# Side-chain replacements in a nanobody against an actinomycete FMN-binding protein

## The starting interface

The starting design, a 113-residue nanobody, sat across the N-terminal helix of its target, a pyridoxamine 5'-phosphate oxidase-related FMN-binding protein from Actinomycetes. All structures and outcomes described here were computed predictions, assessed at the interface, and none was measured.

Target sequence: MTPEQARATFLSQPHAVLATADASGVPHLVPVVFAAIGDSLALVVDHKPKRSTDLKRLRNIAANPYVSLLAEHYDADWNALWWARADGTARVSPLTPEVLAAFRRKYPQHDAAPPAGPQVVVTVAKWSGWTAAARPAGGTGPA

Starting design: QVQLQESGGGLVQPGGSLRLSCAASGTLSKIPVMGWYRQAPGKERELVASISNKGYTYYAESVEGRFTISRDNVKNTLYLQMNSLKPEDTAMYYCRDNIRGSWGQGTQVTVSS

Co-folded model of the target and the binder:
Amino acid sequence: MTPEQARATFLSQPHAVLATADASGVPHLVPVVFAAIGDSLALVVDHKPKRSTDLKRLRNIAANPYVSLLAEHYDADWNALWWARADGTARVSPLTPEVLAAFRRKYPQHDAAPPAGPQVVVTVAKWSGWTAAARPAGGTGPA
Amino acid sequence: QVQLQESGGGLVQPGGSLRLSCAASGTLSKIPVMGWYRQAPGKERELVASISNKGYTYYAESVEGRFTISRDNVKNTLYLQMNSLKPEDTAMYYCRDNIRGSWGQGTQVTVSS
């Protein structure tokens, strides 16, 4: 999968897994929703949730800004397997109208209360991906 | 193995609408991600919109709010509804299986008075 192909595949996914690490490199994984902001990705954290994992990702980013986001697809037909990953750096900031608007566009069927913030914006340095189906439709291709 | 054929391009005035179709030879519902791309003269091919087999979408900022990607798995057809067309939307438009990387042959859209 080319970087452009990985980006295009990732951006139409409803969720991803966010990887962060603390200053010692201890990993943390959490499911997230996201929206595109130009060439960056935005996530929103709701301060009202009582889950400690929301706070851990923020502390990790403050101590170690390097993050990854993974989208993947499992299928019983292993020729349909793929994954796409964004690698970059994250910053935490107050929620902006631009990020809120991007979320509303991606999830227009949600009437949930708007998130209170903060936001996490990921500047993507590298797109990577893999597909079991990386071969063109050829006359000698597999069945 | 999926073959893709675009149709529905043409000449339209600014502010007009067109609906592009992409007929797939295989089972569209088994293609996890489909996309519409365009290439204007002298420019690189760019992503316009993509859609997952679960109906989640992405739109480039330049077309957000004006274009709608959809798929009809019964008819094995991908659509791009283009409204409020502008001269800068003039390009060859391609559909793509984003997982396999397969392209259609393209359909020309020209927006001019």

Numbering is sequential along each chain and follows no antibody scheme. All three binder CDRs touched the helix, as did framework residues Tyr37 and Leu47. CDR1 and CDR3 also met target Trp82, CDR2 reached target Pro14 and Tyr107, and binder Glu64 formed a salt bridge with target Arg105. Each subsequent design made one replacement in the running best, initially the starting design.

## CDR3 and CDR2 along the N-terminal helix

R96G removed the CDR3 arginine that formed a salt bridge with target Glu4 and lay against Gln5. The predicted outcome for engagement of the target was a large loss, and the replacement was dropped. The binder could not be placed reliably, perhaps because glycine both gave up the charge pair and loosened the base of the loop.

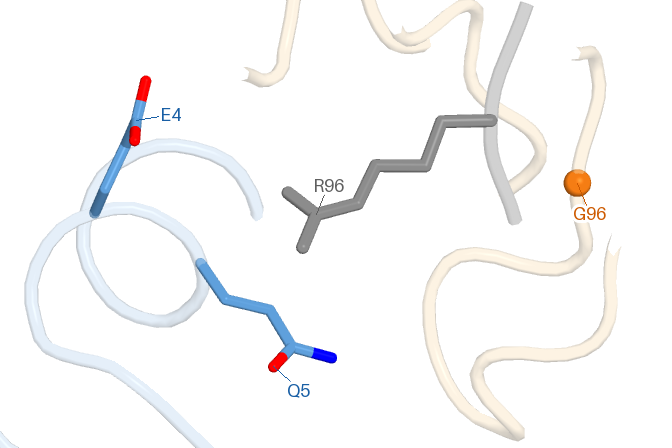
R96G beside target Glu4 and Gln5, with the old side chain gray, the new one orange and target residues blue. In every panel, a dashed line is a polar contact in that particular model; the text follows the consensus of the predictions, so the two can differ.

Y58N replaced the CDR2 tyrosine that hydrogen-bonded to target Arg7 and rested on Leu11 and Ala36. It left the modelled hold looser than that of the running best, so tyrosine stayed. No dependable binding arrangement emerged; asparagine was probably too short and polar to cover this hydrophobic patch.

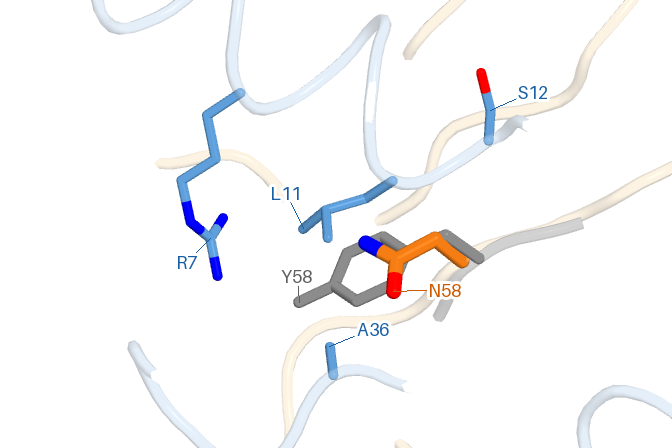
Y58N with target Arg7, Leu11, Ser12 and Ala36.

Y58R exchanged the same tyrosine for a long, positively charged side chain. The computed consequence for complex formation was a large loss, and the starting design stood. Placement was again uncertain. Arginine plausibly substituted poorly for the ring and brought like charge near target Arg7 and Lys106.

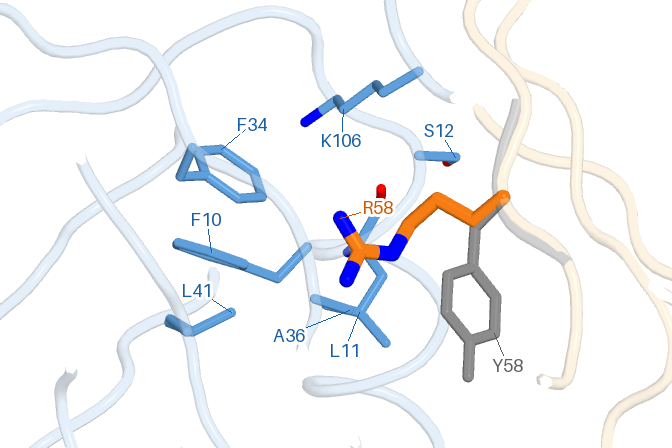
Y58R overlaid on the earlier design's pose, near target Leu11, Ala36 and Lys106.

S50P replaced the CDR2 serine that hydrogen-bonded to the backbone of target Ala8. Predicted engagement improved, and this design became the running best. Pro50 nestled against target Ala8 and Ser12, and binder Ser52 gained contact with Ser12. A compact ring apparently suited these small helix residues better than a hydroxyl did.

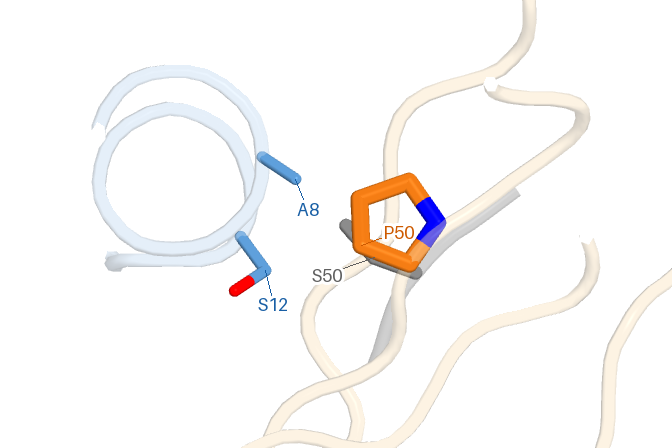
S50P with target Ala8 and Ser12.

G101P altered a CDR3 glycine that only grazed target Gln5. The modelled hold became looser, and glycine was retained. Proline made the same marginal contact, so the contacts did not explain the loss, although a restricted backbone may have contributed.

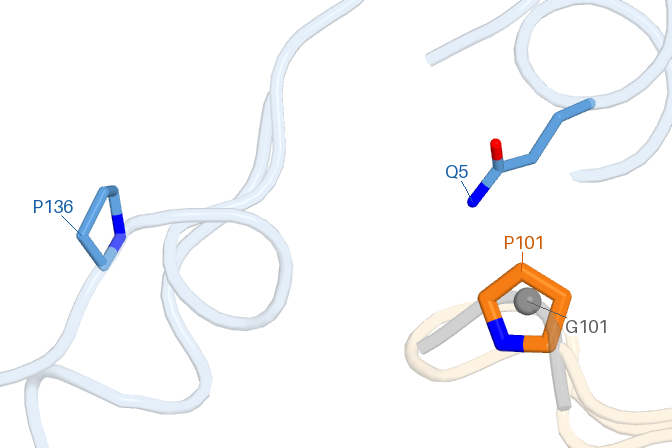
G101P with target Gln5 and Pro136.

Y58D put an acid in place of the tyrosine, which now lay against target Arg7, Leu11 and Ala36 and still hydrogen-bonded to Arg7. Complex formation was predicted to suffer, and the design was set aside. Aspartate kept only the Leu11 contact, although binder Val33 gained contact with target Ser12, and binder Pro50 with Leu11. Together, the replacements at position 58 suggested a need for the aromatic ring that neither charge could meet.

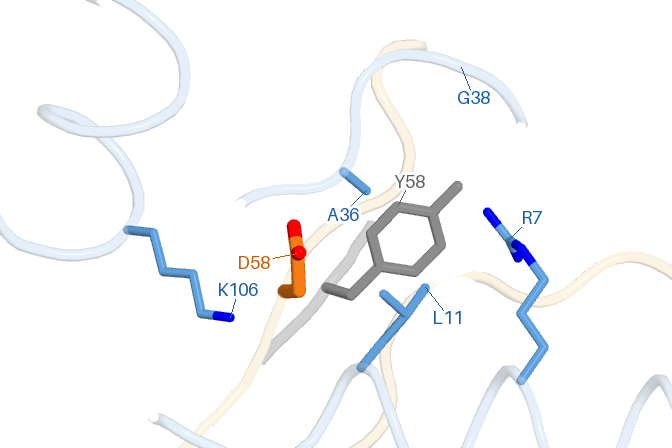
Y58D with target Arg7, Leu11, Ala36 and Lys106.

## CDR3 and CDR1 around target Gln5, Thr9 and Ala133

S102R changed a CDR3 serine that had no persistent contact with the target. The outcome for predicted engagement was essentially no change, and serine stayed. Arginine likewise found no lasting partner, consistent with a position outside the interface.

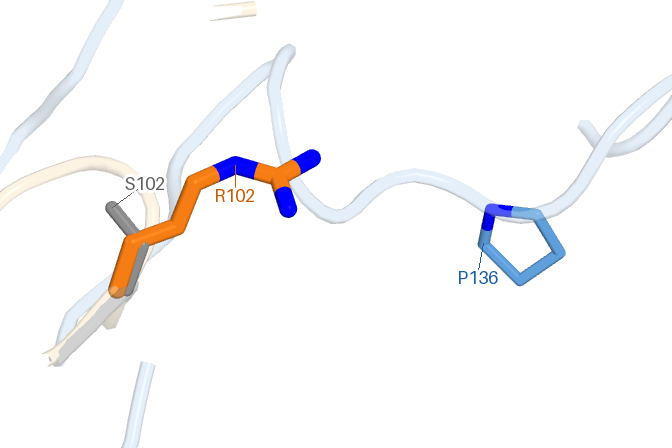
S102R with target Pro136.

R100I replaced the CDR3 arginine resting on target Ala133. It left the computed hold looser than that of the running best and was not kept. Isoleucine also touched Ala133, so the contacts offered no explanation.

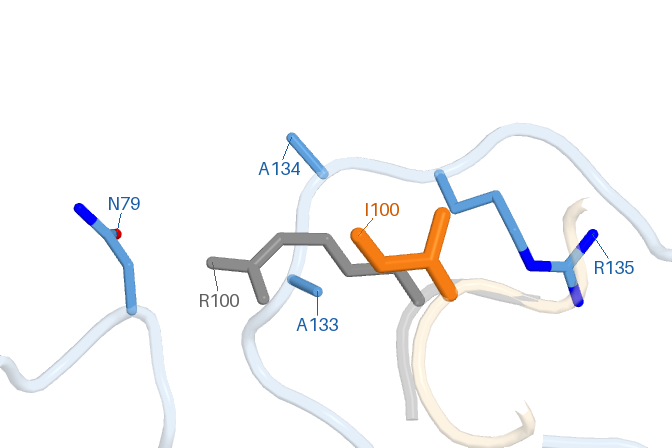
R100I with target Asn79, Ala133, Ala134 and Arg135.

I99S shortened the CDR3 isoleucine that leaned on target Trp82 and hydrogen-bonded through its backbone to Gln5. The predicted consequence for complex formation was a large loss, leaving the running best unchanged. The binder had no well-defined placement, probably because serine was too small to cover the tryptophan.

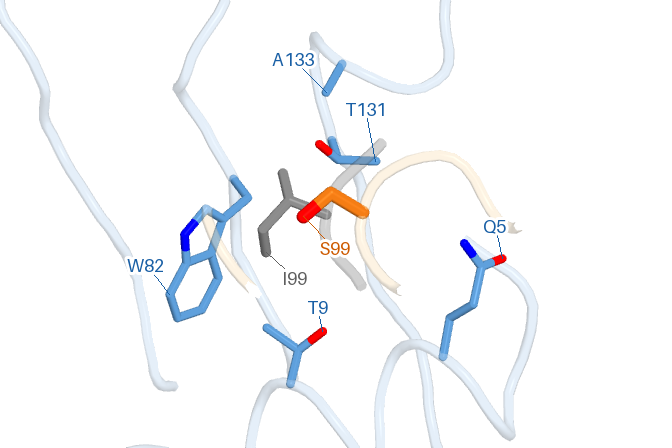
I99S with target Gln5, Thr9, Trp82 and Thr131.

N98Y replaced a CDR3 asparagine whose side chain hydrogen-bonded to target Thr9 and the Gln5 backbone, while its own backbone bonded to Gln5. Predicted engagement fell sharply, and asparagine was retained. Tyrosine kept the bond from its backbone and touched target Ala8, but lost the side-chain bonds, which likely required a short polar group close to the helix.

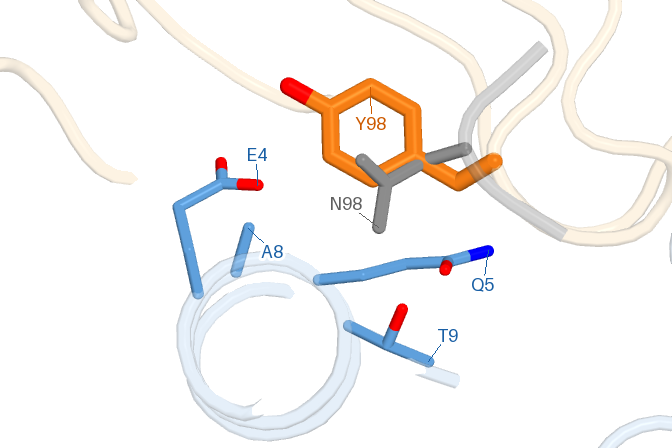
N98Y with target Glu4, Gln5, Ala8 and Thr9.

V33T introduced a hydroxyl where the CDR1 valine met target Thr9. The modelled hold loosened, so valine stayed. Threonine traded that packing for a hydrogen bond to target Ser12, which apparently did not repay the lost nonpolar contact.

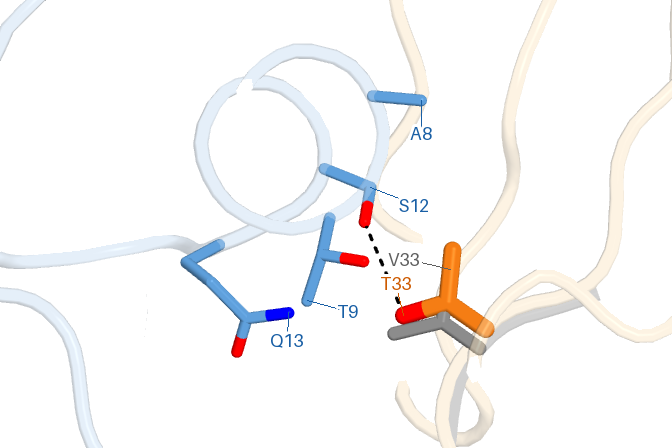
V33T with target Ala8, Thr9, Ser12 and Gln13.

## The flanking surfaces at target Pro14 and Trp82

Y56F removed the hydroxyl from the CDR2 tyrosine lying against target Pro14 and Tyr107. It made no appreciable difference to computed complex formation and was not carried forward. Phenylalanine preserved both contacts, suggesting that the ring mattered more than the hydroxyl.

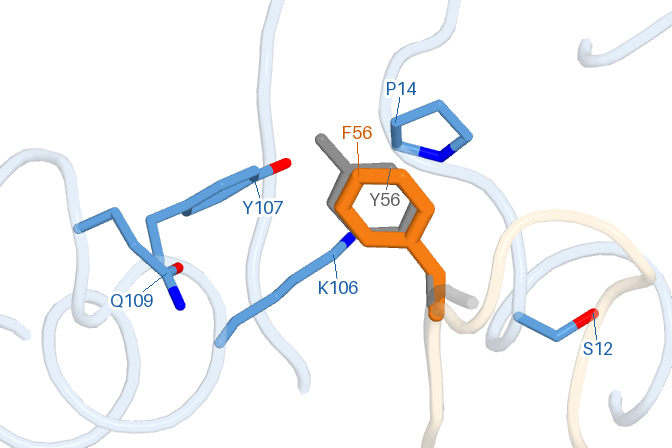
Y56F with target Pro14, Lys106 and Tyr107.

I99H put an imidazole ring in place of the CDR3 isoleucine that contacted target Trp82 and Gln5. The predicted outcome for engagement was an improvement, and I99H joined S50P in the running best. Histidine touched target Met1, Trp82 and Thr131 and hydrogen-bonded to Thr9 and Thr131. Binder Lys54 gained contact with target Pro14, and binder Tyr56 with Ser12 and Gln13, while binder positions 98 and 99 each lost a hydrogen bond to Gln5. The ring probably helped by covering the tryptophan while offering polar partners to the threonines.

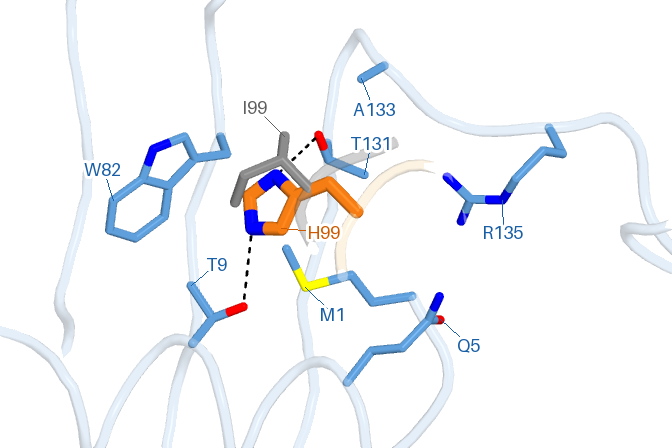
I99H with target Met1, Thr9, Trp82 and Thr131.

Y56Q removed the CDR2 ring that now spanned target Ser12, Gln13, Pro14, Lys106 and Tyr107. It left the modelled hold far looser and was discarded. Glutamine kept the contacts from Ser12 to Pro14 but missed Lys106 and Tyr107. Among other shifts, binder Ser52 lost its hydrogen bond to target Ser12, and CDR3 gained some contacts. Given the tolerance of phenylalanine, an aromatic ring seemed necessary to bridge this surface.

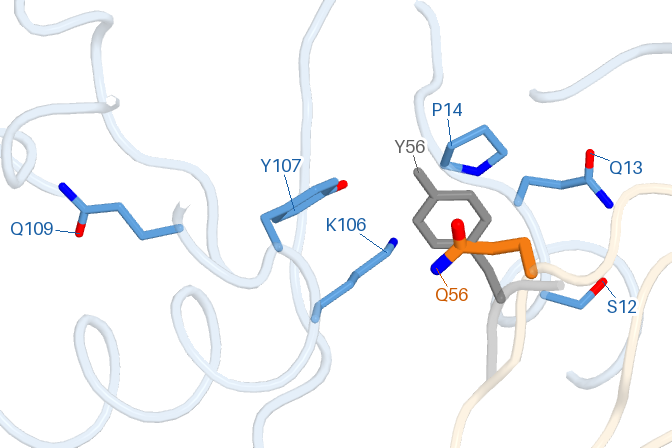
Y56Q with target Ser12, Gln13, Pro14, Lys106 and Tyr107.

## CDR2 near target Ser12 and CDR1 at Trp82

S52P replaced the CDR2 serine that touched target Ser12 and hydrogen-bonded to its backbone. The computed consequence for complex formation was a large loss, and serine stayed. No reliable pose was found. Proline could not donate that bond and may also have distorted the loop.

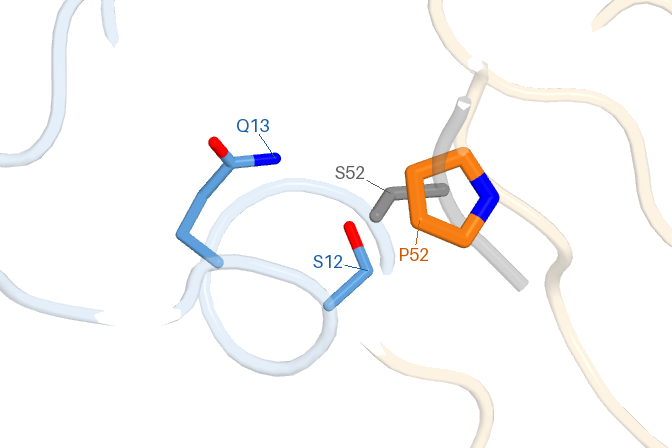
S52P with target Ser12 and Gln13.

T57P changed a CDR2 threonine that only brushed target Ser12. Predicted engagement improved, and the replacement was carried into the running best. Proline made only glancing contact with target Leu11, and binder Tyr56 lost its contact with Ser12. The contacts did not account for the gain; proline may have stiffened the backbone between binder Tyr56 and Tyr58.

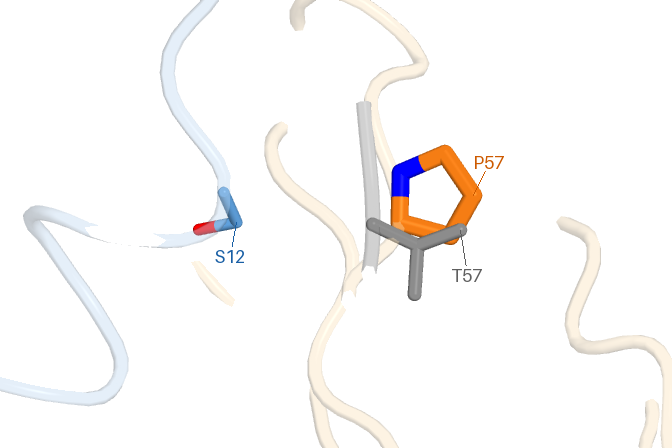
T57P with target Ser12.

P50L enlarged the CDR2 residue seated on target Ala8 and Ser12. The modelled hold became far looser than that of the running best, so proline remained. The binder could not be positioned with confidence. Since serine and proline had both fitted, leucine was probably too bulky so close to the helix.

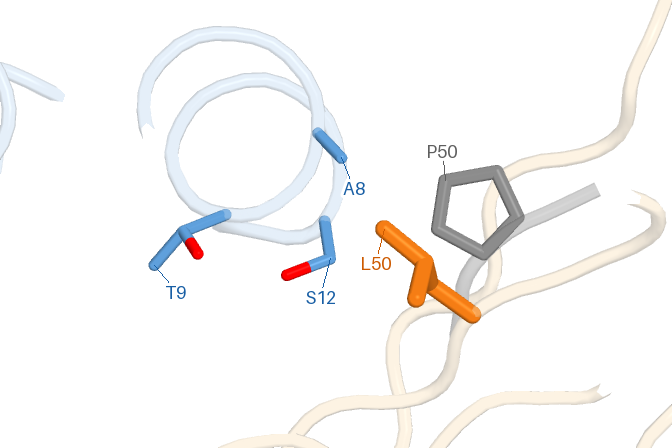
P50L with target Ala8, Thr9 and Ser12.

P32V replaced the CDR1 proline lying against target Trp82. The predicted consequence for complex formation was a loss, and proline was kept. Valine still met Trp82, but binder Lys54 lost contact with target Pro14, and binder Tyr56 with Gln13 and Lys106. Proline may therefore have helped set the angle at which the binder sat.

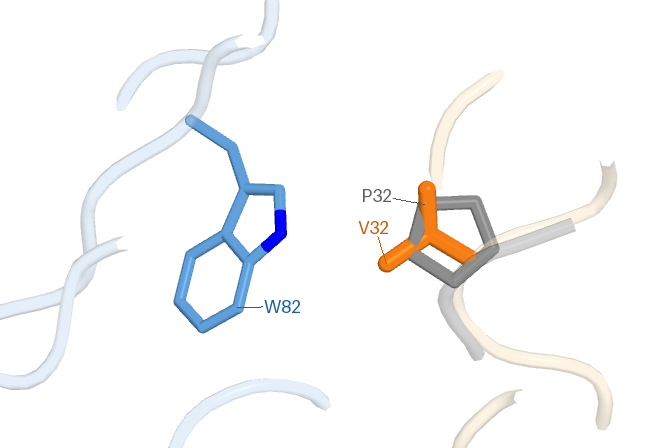
P32V with target Trp82.

## The interface as a whole

The best design overall carried S50P/T57P/I99H. It was predicted to bind far better than the starting design, with a confidently modelled interface.

Final design: QVQLQESGGGLVQPGGSLRLSCAASGTLSKIPVMGWYRQAPGKERELVAPISNKGYPYYAESVEGRFTISRDNVKNTLYLQMNSLKPEDTAMYYCRDNHRGSWGQGTQVTVSS

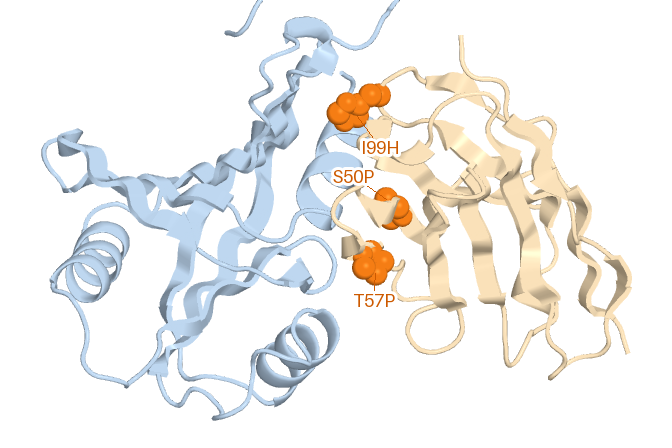
The whole final complex, with the target pale blue, the binder pale orange and side chains that differ from the start as orange spheres.

The predictions favored a binder that fitted closely along the target's N-terminal helix. This called for a compact proline at binder position 50, a nonpolar valine at 33, and short hydrogen-bonding side chains at 52 and 98. Rings were preferred on the flanks: Tyr58 over target Arg7, Leu11 and Ala36; tyrosine or phenylalanine at 56 against target Pro14 and Tyr107; and Pro32 and His99 at target Trp82, with the histidine also bonding to nearby threonines. Binder Pro57, Arg100 and Gly101 were favored for reasons the contacts left unclear. Binder Arg96 mattered at the start, although its salt bridge was absent from the final interface.

The predictions disfavored bulky side chains at binder positions 50 and 98, a small one at 99, and nonaromatic polar ones at 56 and 58. Proline depended on the site: it was favored at 32, 50 and 57, but not in place of the hydrogen-bonding Ser52 or the flexible Gly101.